Engineer: The target is DNA-directed RNA polymerase subunit omega from Staphylococcus epidermidis: MLNPPLNQLTAKVNSKYLIATTAAKRARELDERRETALLDQYHSSKPVGKALEEIADGKIEPVVPKEYLG

The starting nanobody, numbered sequentially, is: QVKLEESGGGSVQAGGSLRLSCAASGHTFSLIGMGWFRQVPGKEREGVARIDTDYGITWYADSVRDRFTISQDNAKNTVYLQMNSLKLEDTAIYYCTLLTAVLTRKYKLEVVWGQGTQVTVSS

The predicted pose of the binder on its target:
């Protein structure tokens, strides 16, 4: 029963799902390695919020390489 | 830089099994996921299976669903492809892939490709 949900995501929502998981990973990286910050100042105090600010400022390119979208 | 080392390819009779392995080495803080593509000479590469590194979420092409299983080790820098019930149509060069982020002025997603390993299925 649970097999279909992930595979259904691959066809039409894969890039949005991947963008969301990328933000979570970026939040962890930023929390662990503050020197990698892409903005001078952040309004959010939480790592995920900071990653979302980087996305909004255009510092994160959420485009999956064409080859990987198979 | 990140490098991929593939192993486990070879020849097998139809109905048989093979297990491919791929180890990523180098700096992997930005590792998003790993996967496998395959290519029959003269045709376009096609995705076979992918796994998200942190959450273990998997994807499979319809042609291999229920026959192939992708998994990763506890360190999450080695991925395996268990290929069961192999068919003649599975004959191809199999490429390990790694989706990673590159940080310069922007945070970009890039794919790292292995050298490929031949899988040959015969009757």
């Amino acid at each position: 029963m649970l097999n279909p949900p992930l595979n259904q995501l691959t066809a039409k929502v894969n890039s949005k799902y991947l963008i969301a998981t990328t933000a979570a990973k970026r939040a962890r990286e930023l929390d662990e390695r503050r020197e990698t910050a892409l903005l001078d100042q952040y309004h959010s105090s939480k790592p995920v919020g900071k990653a979302l600010e980087e996305i909004a400022d255009g510092k994160i390119e959420p485009v999956v390489p064409k080859e990987y979208l198979g | 830089q990140v490098k991929l080392e593939e192993s486990g390819g070879g020849s097998v009779q139809a109905g048989g099994s093979l297990r491919l392995s791929c180890a990523a080495s180098g700096h992997t803080f930005s590792l998003i996921g790993m996967g496998w593509f395959r290519q029959v000479p003269g045709k376009e590469r096609e995705g076979v299976a992918r796994i998200d590194t942190d959450y273990g979420i998997t994807w499979y092409a319809d042609s291999v669903r229920d026959r192939f299983t992708i998994s990763q080790d506890n360190a999450k820098n080695t991925v395996y492809l268990q290929m069961n019930s192999l068919k003649l149509e599975d004959t191809a060069i199999y490429y390990c892939t790694l989706l990673t982020a590159v940080l310069t002025r922007k945070y970009k997603l890039e794919v790292v490709w292995g050298q490929g390993t031949q899988v040959t299925v015969s009757s």

Analyst: Every structure and binding outcome here comes from computation rather than experiment.

Engineer: The first trial is p.Leu103Met in CDR3, where leucine rests against target Thr36 and Leu38. Does it make the binder less effective?

Analyst: Yes, predicted binding weakens, and no reliable pose emerges. That patch may prefer branched leucine to flexible methionine. The starting design remains the template, our best so far.

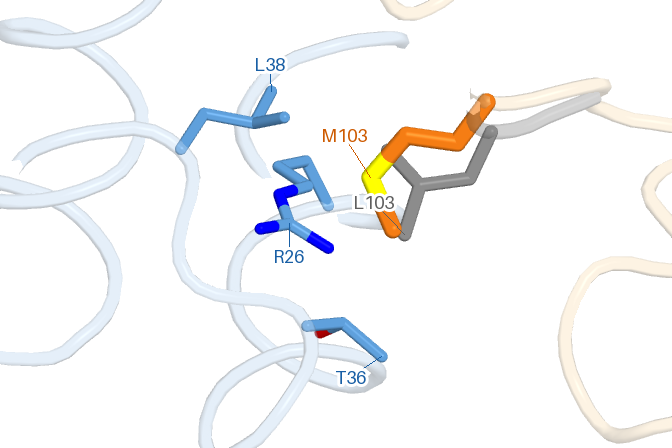
p.Leu103Met near target Arg26, Thr36 and Leu38, with the old side chain gray, the new one orange and target residues blue. Each close-up shows one of several predicted models, with close polar atoms joined by dashes; the text follows the consensus of the predictions, so the two can differ.

Engineer: Next come p.Ser30Arg in CDR1 and p.Leu109Phe in CDR3. The serine hydrogen-bonds to target Glu29, while the leucine grazes target Thr22, Glu61 and Val63 through Pro65. Does the pair bring stronger binding?

Analyst: No, modelled binding weakens and the placement becomes uncertain. Both replacements are larger, so crowding is plausible, but either could be responsible.

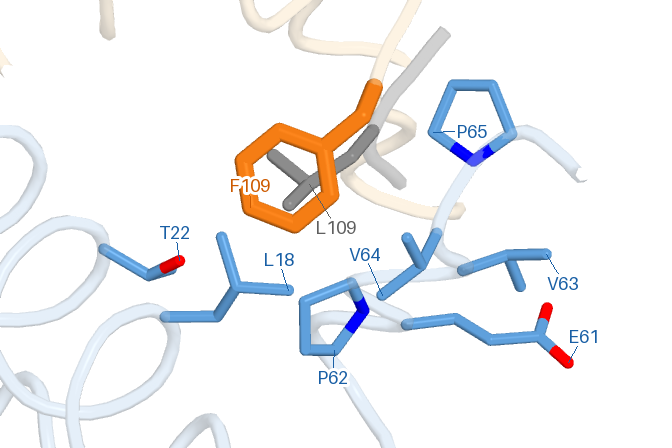
p.Leu109Phe near target Leu18, Thr22 and Glu61 through Pro65.

Engineer: In CDR2, Arg50 lies against target Tyr68 and hydrogen-bonds to its backbone. Tell me plainly whether p.Arg50Leu helps or harms.

Analyst: It harms predicted binding, leaving no dependable pose. Leucine's side chain cannot donate that hydrogen bond, which may explain it.

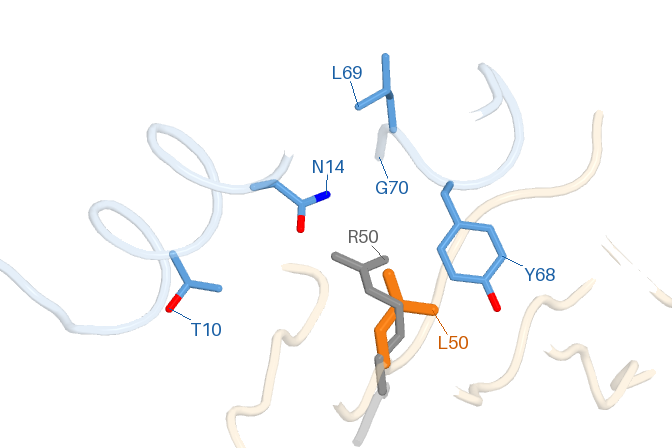
p.Arg50Leu near target Tyr68, Leu69 and Gly70.

Engineer: Thr53 in CDR2 has no consistent target contact, while Leu99 in CDR3 meets target Leu18, Pro65 and Tyr68. With p.Thr53Met and p.Leu99Tyr, is binding tightened or loosened?

Analyst: Loosened, by the look of the prediction, and the pose is unresolved. Tyrosine may fit that hydrophobic patch poorly, though the methionine could also contribute.

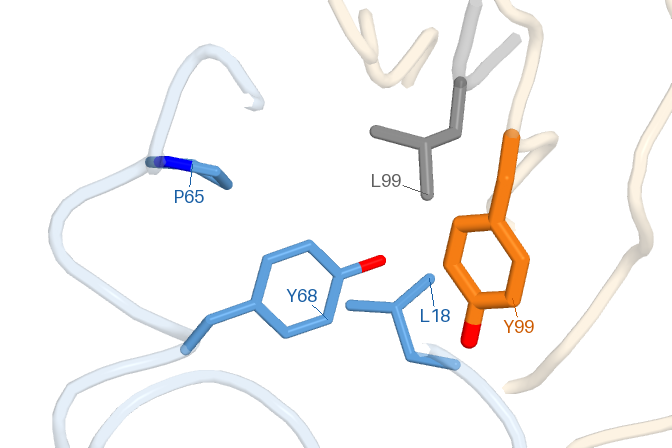
p.Leu99Tyr near target Leu18, Pro65 and Tyr68.

Engineer: Now p.Arg50Leu, replacing the arginine bonded to target Tyr68, joins p.Glu110Phe in CDR3, where glutamate brushes target Pro65. Is the binder less effective?

Analyst: Yes, it is predicted to be, with no trustworthy pose. Since p.Arg50Leu is unfavorable alone, we learn only that phenylalanine does not rescue it.

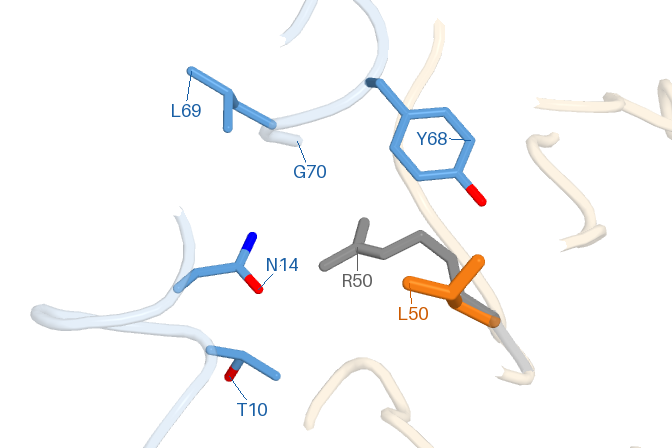
p.Arg50Leu, overlaid on the template's pose, near target Tyr68, Leu69 and Gly70.

Engineer: Take p.Thr53Ile with p.Leu99Asn. The threonine has no stable partner, and the leucine touches target Leu18, Pro65 and Tyr68. Does stronger binding result?

Analyst: No, computed binding weakens, with no settled arrangement. Polar asparagine probably suits those greasy neighbors poorly, but its effect cannot be separated from isoleucine's. The template is still the starting design.

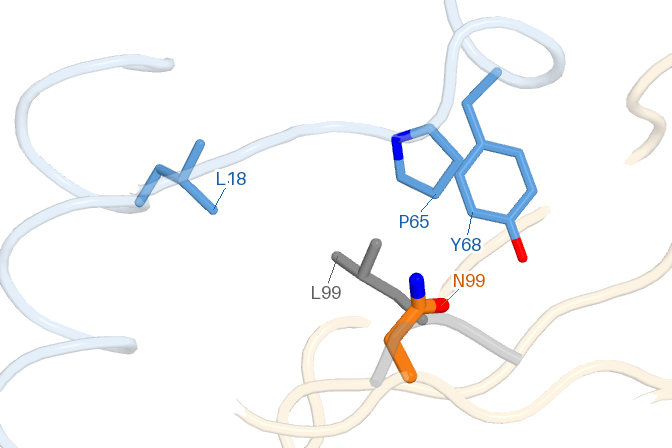
p.Leu99Asn near target Leu18, Pro65 and Tyr68.

Engineer: Ile32 in CDR1 leans on target Lys25. Does p.Ile32Tyr help or harm?

Analyst: It helps predicted binding greatly and becomes the template. Tyrosine reaches target Thr21 and Thr22 as well as Lys25, so its broad ring likely covers the helix better. Binder Phe29 gains contact with target Glu29 and Thr36, and binder Ser30 adds a backbone hydrogen bond to that glutamate. Binder Asp54 loses its salt bridge to target Arg28, and binder Ile57 leaves target Tyr17.

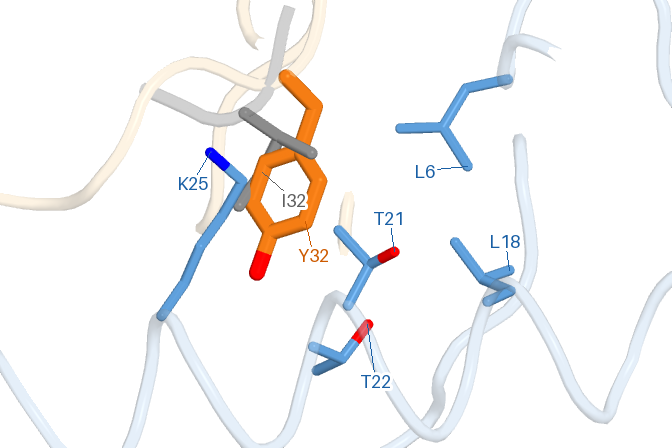
p.Ile32Tyr near target Leu18, Thr21, Thr22 and Lys25.

Engineer: Val111 in CDR3 sits against target Pro65, Glu67 and Tyr68. Does p.Val111Leu tighten or loosen binding?

Analyst: It loosens it in the model. Leucine keeps those partners, but binder Met34 loses its backbone hydrogen bond to target Tyr68, and binder Phe37 parts from target Tyr68 and Gly70. The extra bulk may nudge the target's tail away.

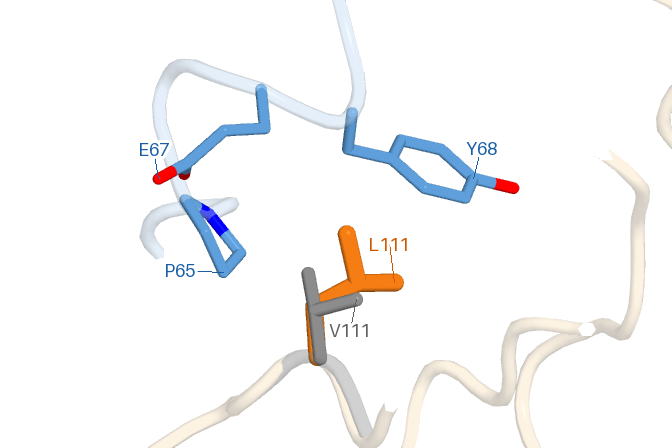
p.Val111Leu near target Pro65, Glu67 and Tyr68.

Engineer: In CDR3, Leu99 now contacts target Val64, Pro65 and Tyr68, and Arg105 skims target Leu38 and Lys59. Do p.Leu99Ile and p.Arg105Val make the binder less effective?

Analyst: Yes, expected binding falls. Isoleucine misses target Val64, and valine only grazes target Leu38. Binder Thr97 and Leu109 gain contacts, but binder Met34 and Phe37 lose their holds on target Tyr68 and Gly70, respectively. Leucine's shape may matter at 99, although neither edit is isolated.

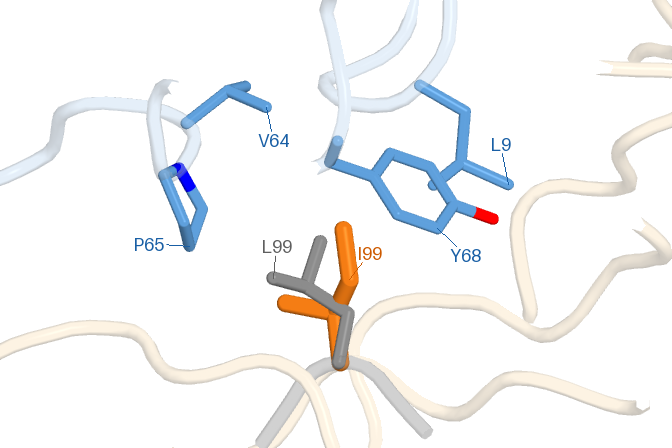
p.Leu99Ile near target Val64, Pro65 and Tyr68.

Engineer: Leu31 in CDR1 makes a backbone hydrogen bond with target Lys25, and Thr53 still lacks a regular partner. Do p.Leu31Ile and p.Thr53Ser strengthen binding?

Analyst: Yes, stronger binding is predicted, and both enter the template. Isoleucine keeps the backbone bond, serine lightly touches target Lys25, and binder Trp113 gains a hydrogen bond to target Glu67. The loops may settle better, but neither edit can be credited alone.

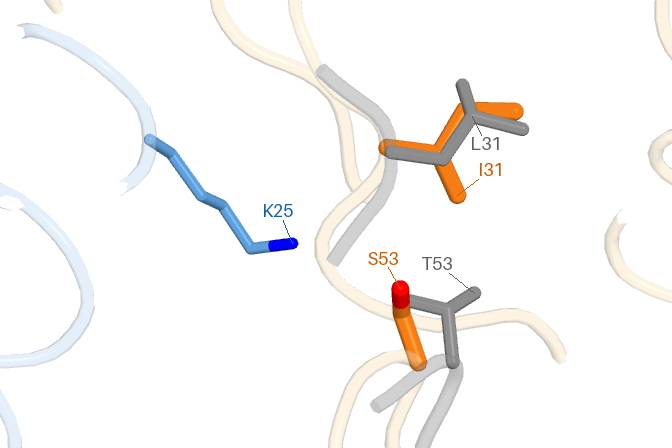
p.Leu31Ile and p.Thr53Ser near target Lys25.

Engineer: Asp54 in CDR2 forms a salt bridge with target Lys25. Is p.Asp54Tyr a help or a harm?

Analyst: Neither, really, in the prediction. Tyrosine lies against target Thr21, Ala24 and Lys25, apparently making up in surface contact for the lost charge pairing. The template keeps aspartate.

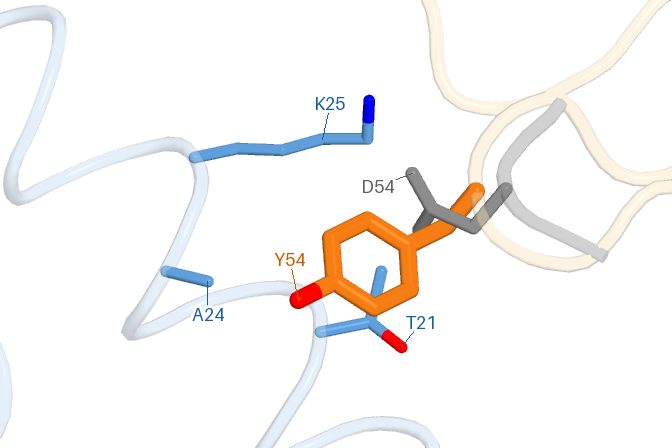
p.Asp54Tyr near target Thr21, Ala24 and Lys25.

Engineer: Tyr107 in CDR3 nestles among target Thr22, Arg26, Glu29 and Ile60. It hydrogen-bonds to that glutamate and pairs backbones with target Lys59 and Glu61. With p.Tyr107Arg, is binding tighter or looser?

Analyst: Much looser, as modelled. Arginine keeps the backbone pairing and the contact with target Ile60, and forms a salt bridge with target Glu29, but it sits near positively charged target Arg26. Binder Ser30 and Leu103 also lose contacts. Repulsion and the missing ring probably outweigh the new bridge.

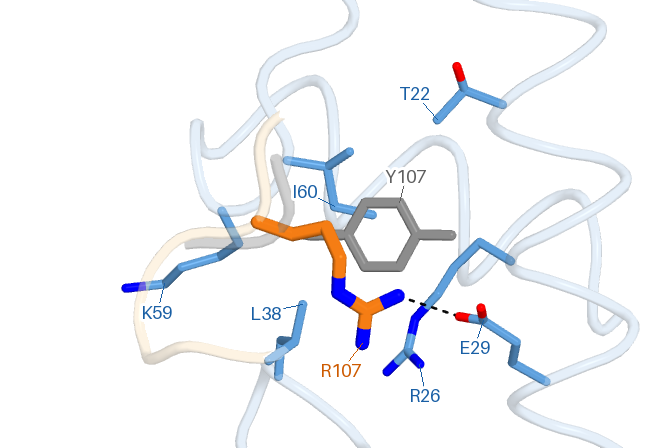
p.Tyr107Arg near target Thr22, Arg26, Glu29, Lys59 and Ile60.

Engineer: Ile51 in CDR2 makes only glancing contact with target Tyr68. Does p.Ile51Asp make the binder less effective?

Analyst: No, it is predicted to be about equally effective. Aspartate is just as peripheral, which may explain the tolerance, although binder Leu103 loses touch with target Thr36. The template is unchanged.

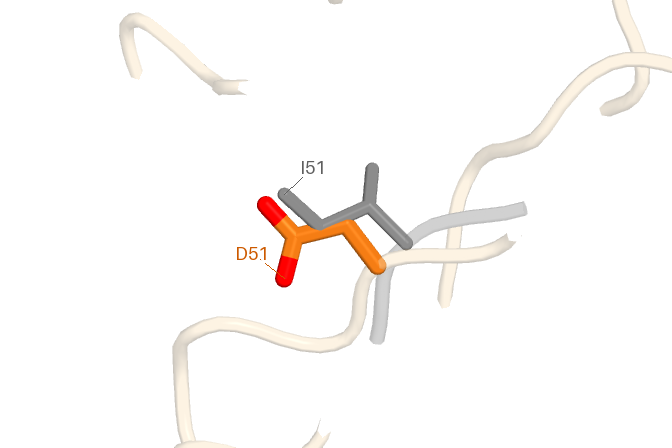
p.Ile51Asp, with no target residue close enough to draw.

Engineer: Binder Tyr32 covers target Thr21, Thr22 and Lys25. Does p.Tyr32Phe bring stronger binding than the template's?

Analyst: Yes, computed binding strengthens, and this becomes the template. The ring keeps target Thr22 and Lys25 and trades Thr21 for Leu18. Without the hydroxyl, it probably sits more comfortably beside that hydrophobic leucine.

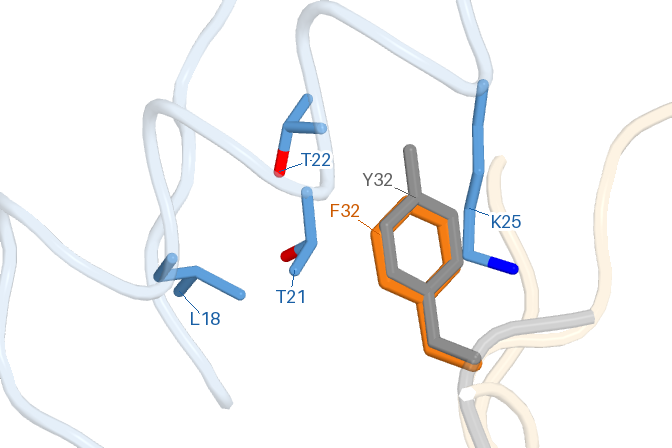
p.Tyr32Phe near target Leu18, Thr21, Thr22 and Lys25.

Engineer: Binder Phe32 spans target Leu18, Thr22 and Lys25, while Tyr55 in CDR2 rests on target Tyr17. Do p.Phe32Met and p.Tyr55Phe help or harm?

Analyst: They harm predicted binding substantially. Methionine retains only target Lys25, while the new phenylalanine still meets target Tyr17. Binder Gly47 and Leu109 gain contacts, but hydrogen bonds from binder Thr28 to target Arg33 and binder Trp113 to target Glu67 disappear. Losing the ring at 32 is the likelier cause, though it is not isolated.

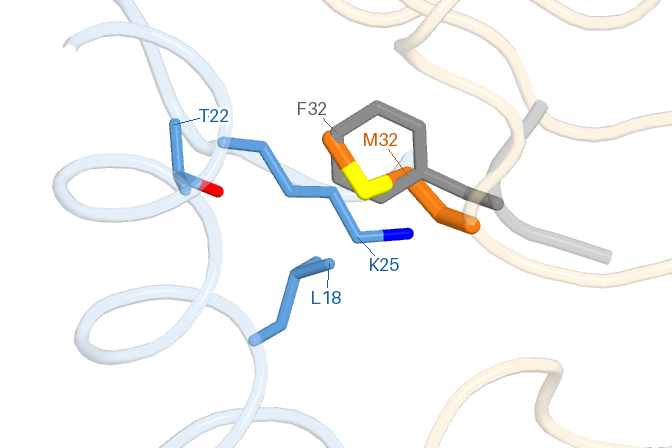
p.Phe32Met near target Leu18, Thr22 and Lys25.

Engineer: From those same template residues and contacts, do p.Phe32Leu and p.Tyr55Arg tighten or loosen binding?

Analyst: They loosen it sharply in the prediction, and no credible pose remains. Both aromatic rings are removed, and either loss could matter.

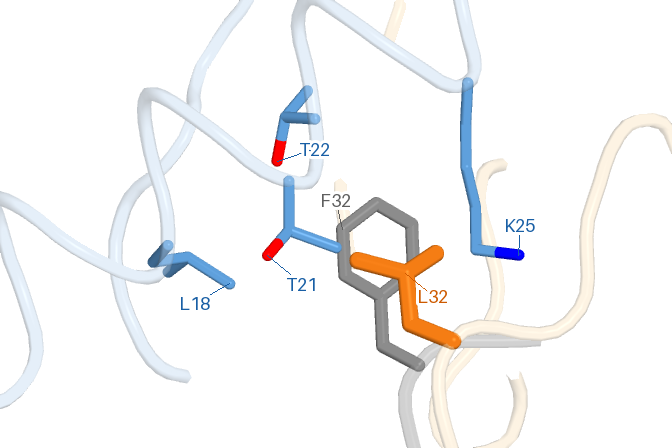
p.Phe32Leu near target Leu18, Thr21, Thr22 and Lys25.

Engineer: Thr28 in CDR1 has a backbone hydrogen bond with target Arg33. Does p.Thr28Asp make the binder less effective?

Analyst: Yes, far less, by prediction. Aspartate forms a salt bridge with that arginine, but binder Phe29 loses target Glu29 and Thr36, and binder Ser30 loses target Lys25. The new pairing may pull CDR1 out of position.

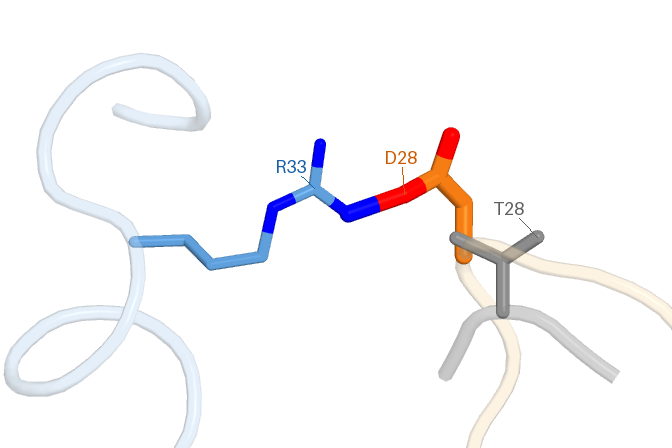
p.Thr28Asp near target Arg33.

Engineer: Which design is best overall?

Analyst: The template carrying p.Leu31Ile, p.Ile32Phe and p.Thr53Ser, which has a confidently modelled interface and far better predicted binding than the start: QVKLEESGGGSVQAGGSLRLSCAASGHTFSIFGMGWFRQVPGKEREGVARIDSDYGITWYADSVRDRFTISQDNAKNTVYLQMNSLKLEDTAIYYCTLLTAVLTRKYKLEVVWGQGTQVTVSS

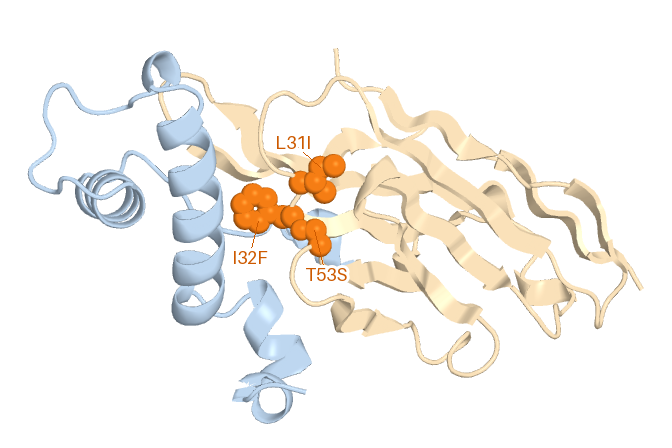
The final complex, with the target pale blue, the binder pale orange and side chains that differ from the start as orange spheres.

Engineer: What does this target want from a binder?

Analyst: The predictions favor aromatic rings against its central helix. At binder position 32, phenylalanine does best, covering target Leu18, Thr22 and Lys25. At 107, tyrosine fits between target Arg26 and Glu29 while its backbone pairs with target Lys59 and Glu61.

Around the target's tail, from Val64 to Gly70, they favor keeping the binder's hydrophobic Leu99 and compact Val111, with Arg50 as a hydrogen-bond donor. Binder Leu103 suits target Thr36 and Leu38, and Thr28 is worth keeping beside target Arg33. Binder position 54 accepts aspartate or tyrosine, and 51 tolerates aspartate.

They argue against nonaromatic residues at 32, extra bulk at 111 and positive charge beside target Arg26. They also discourage trading close packing for a salt bridge, since the new bridges at binder positions 28 and 107 both accompany much weaker predicted binding.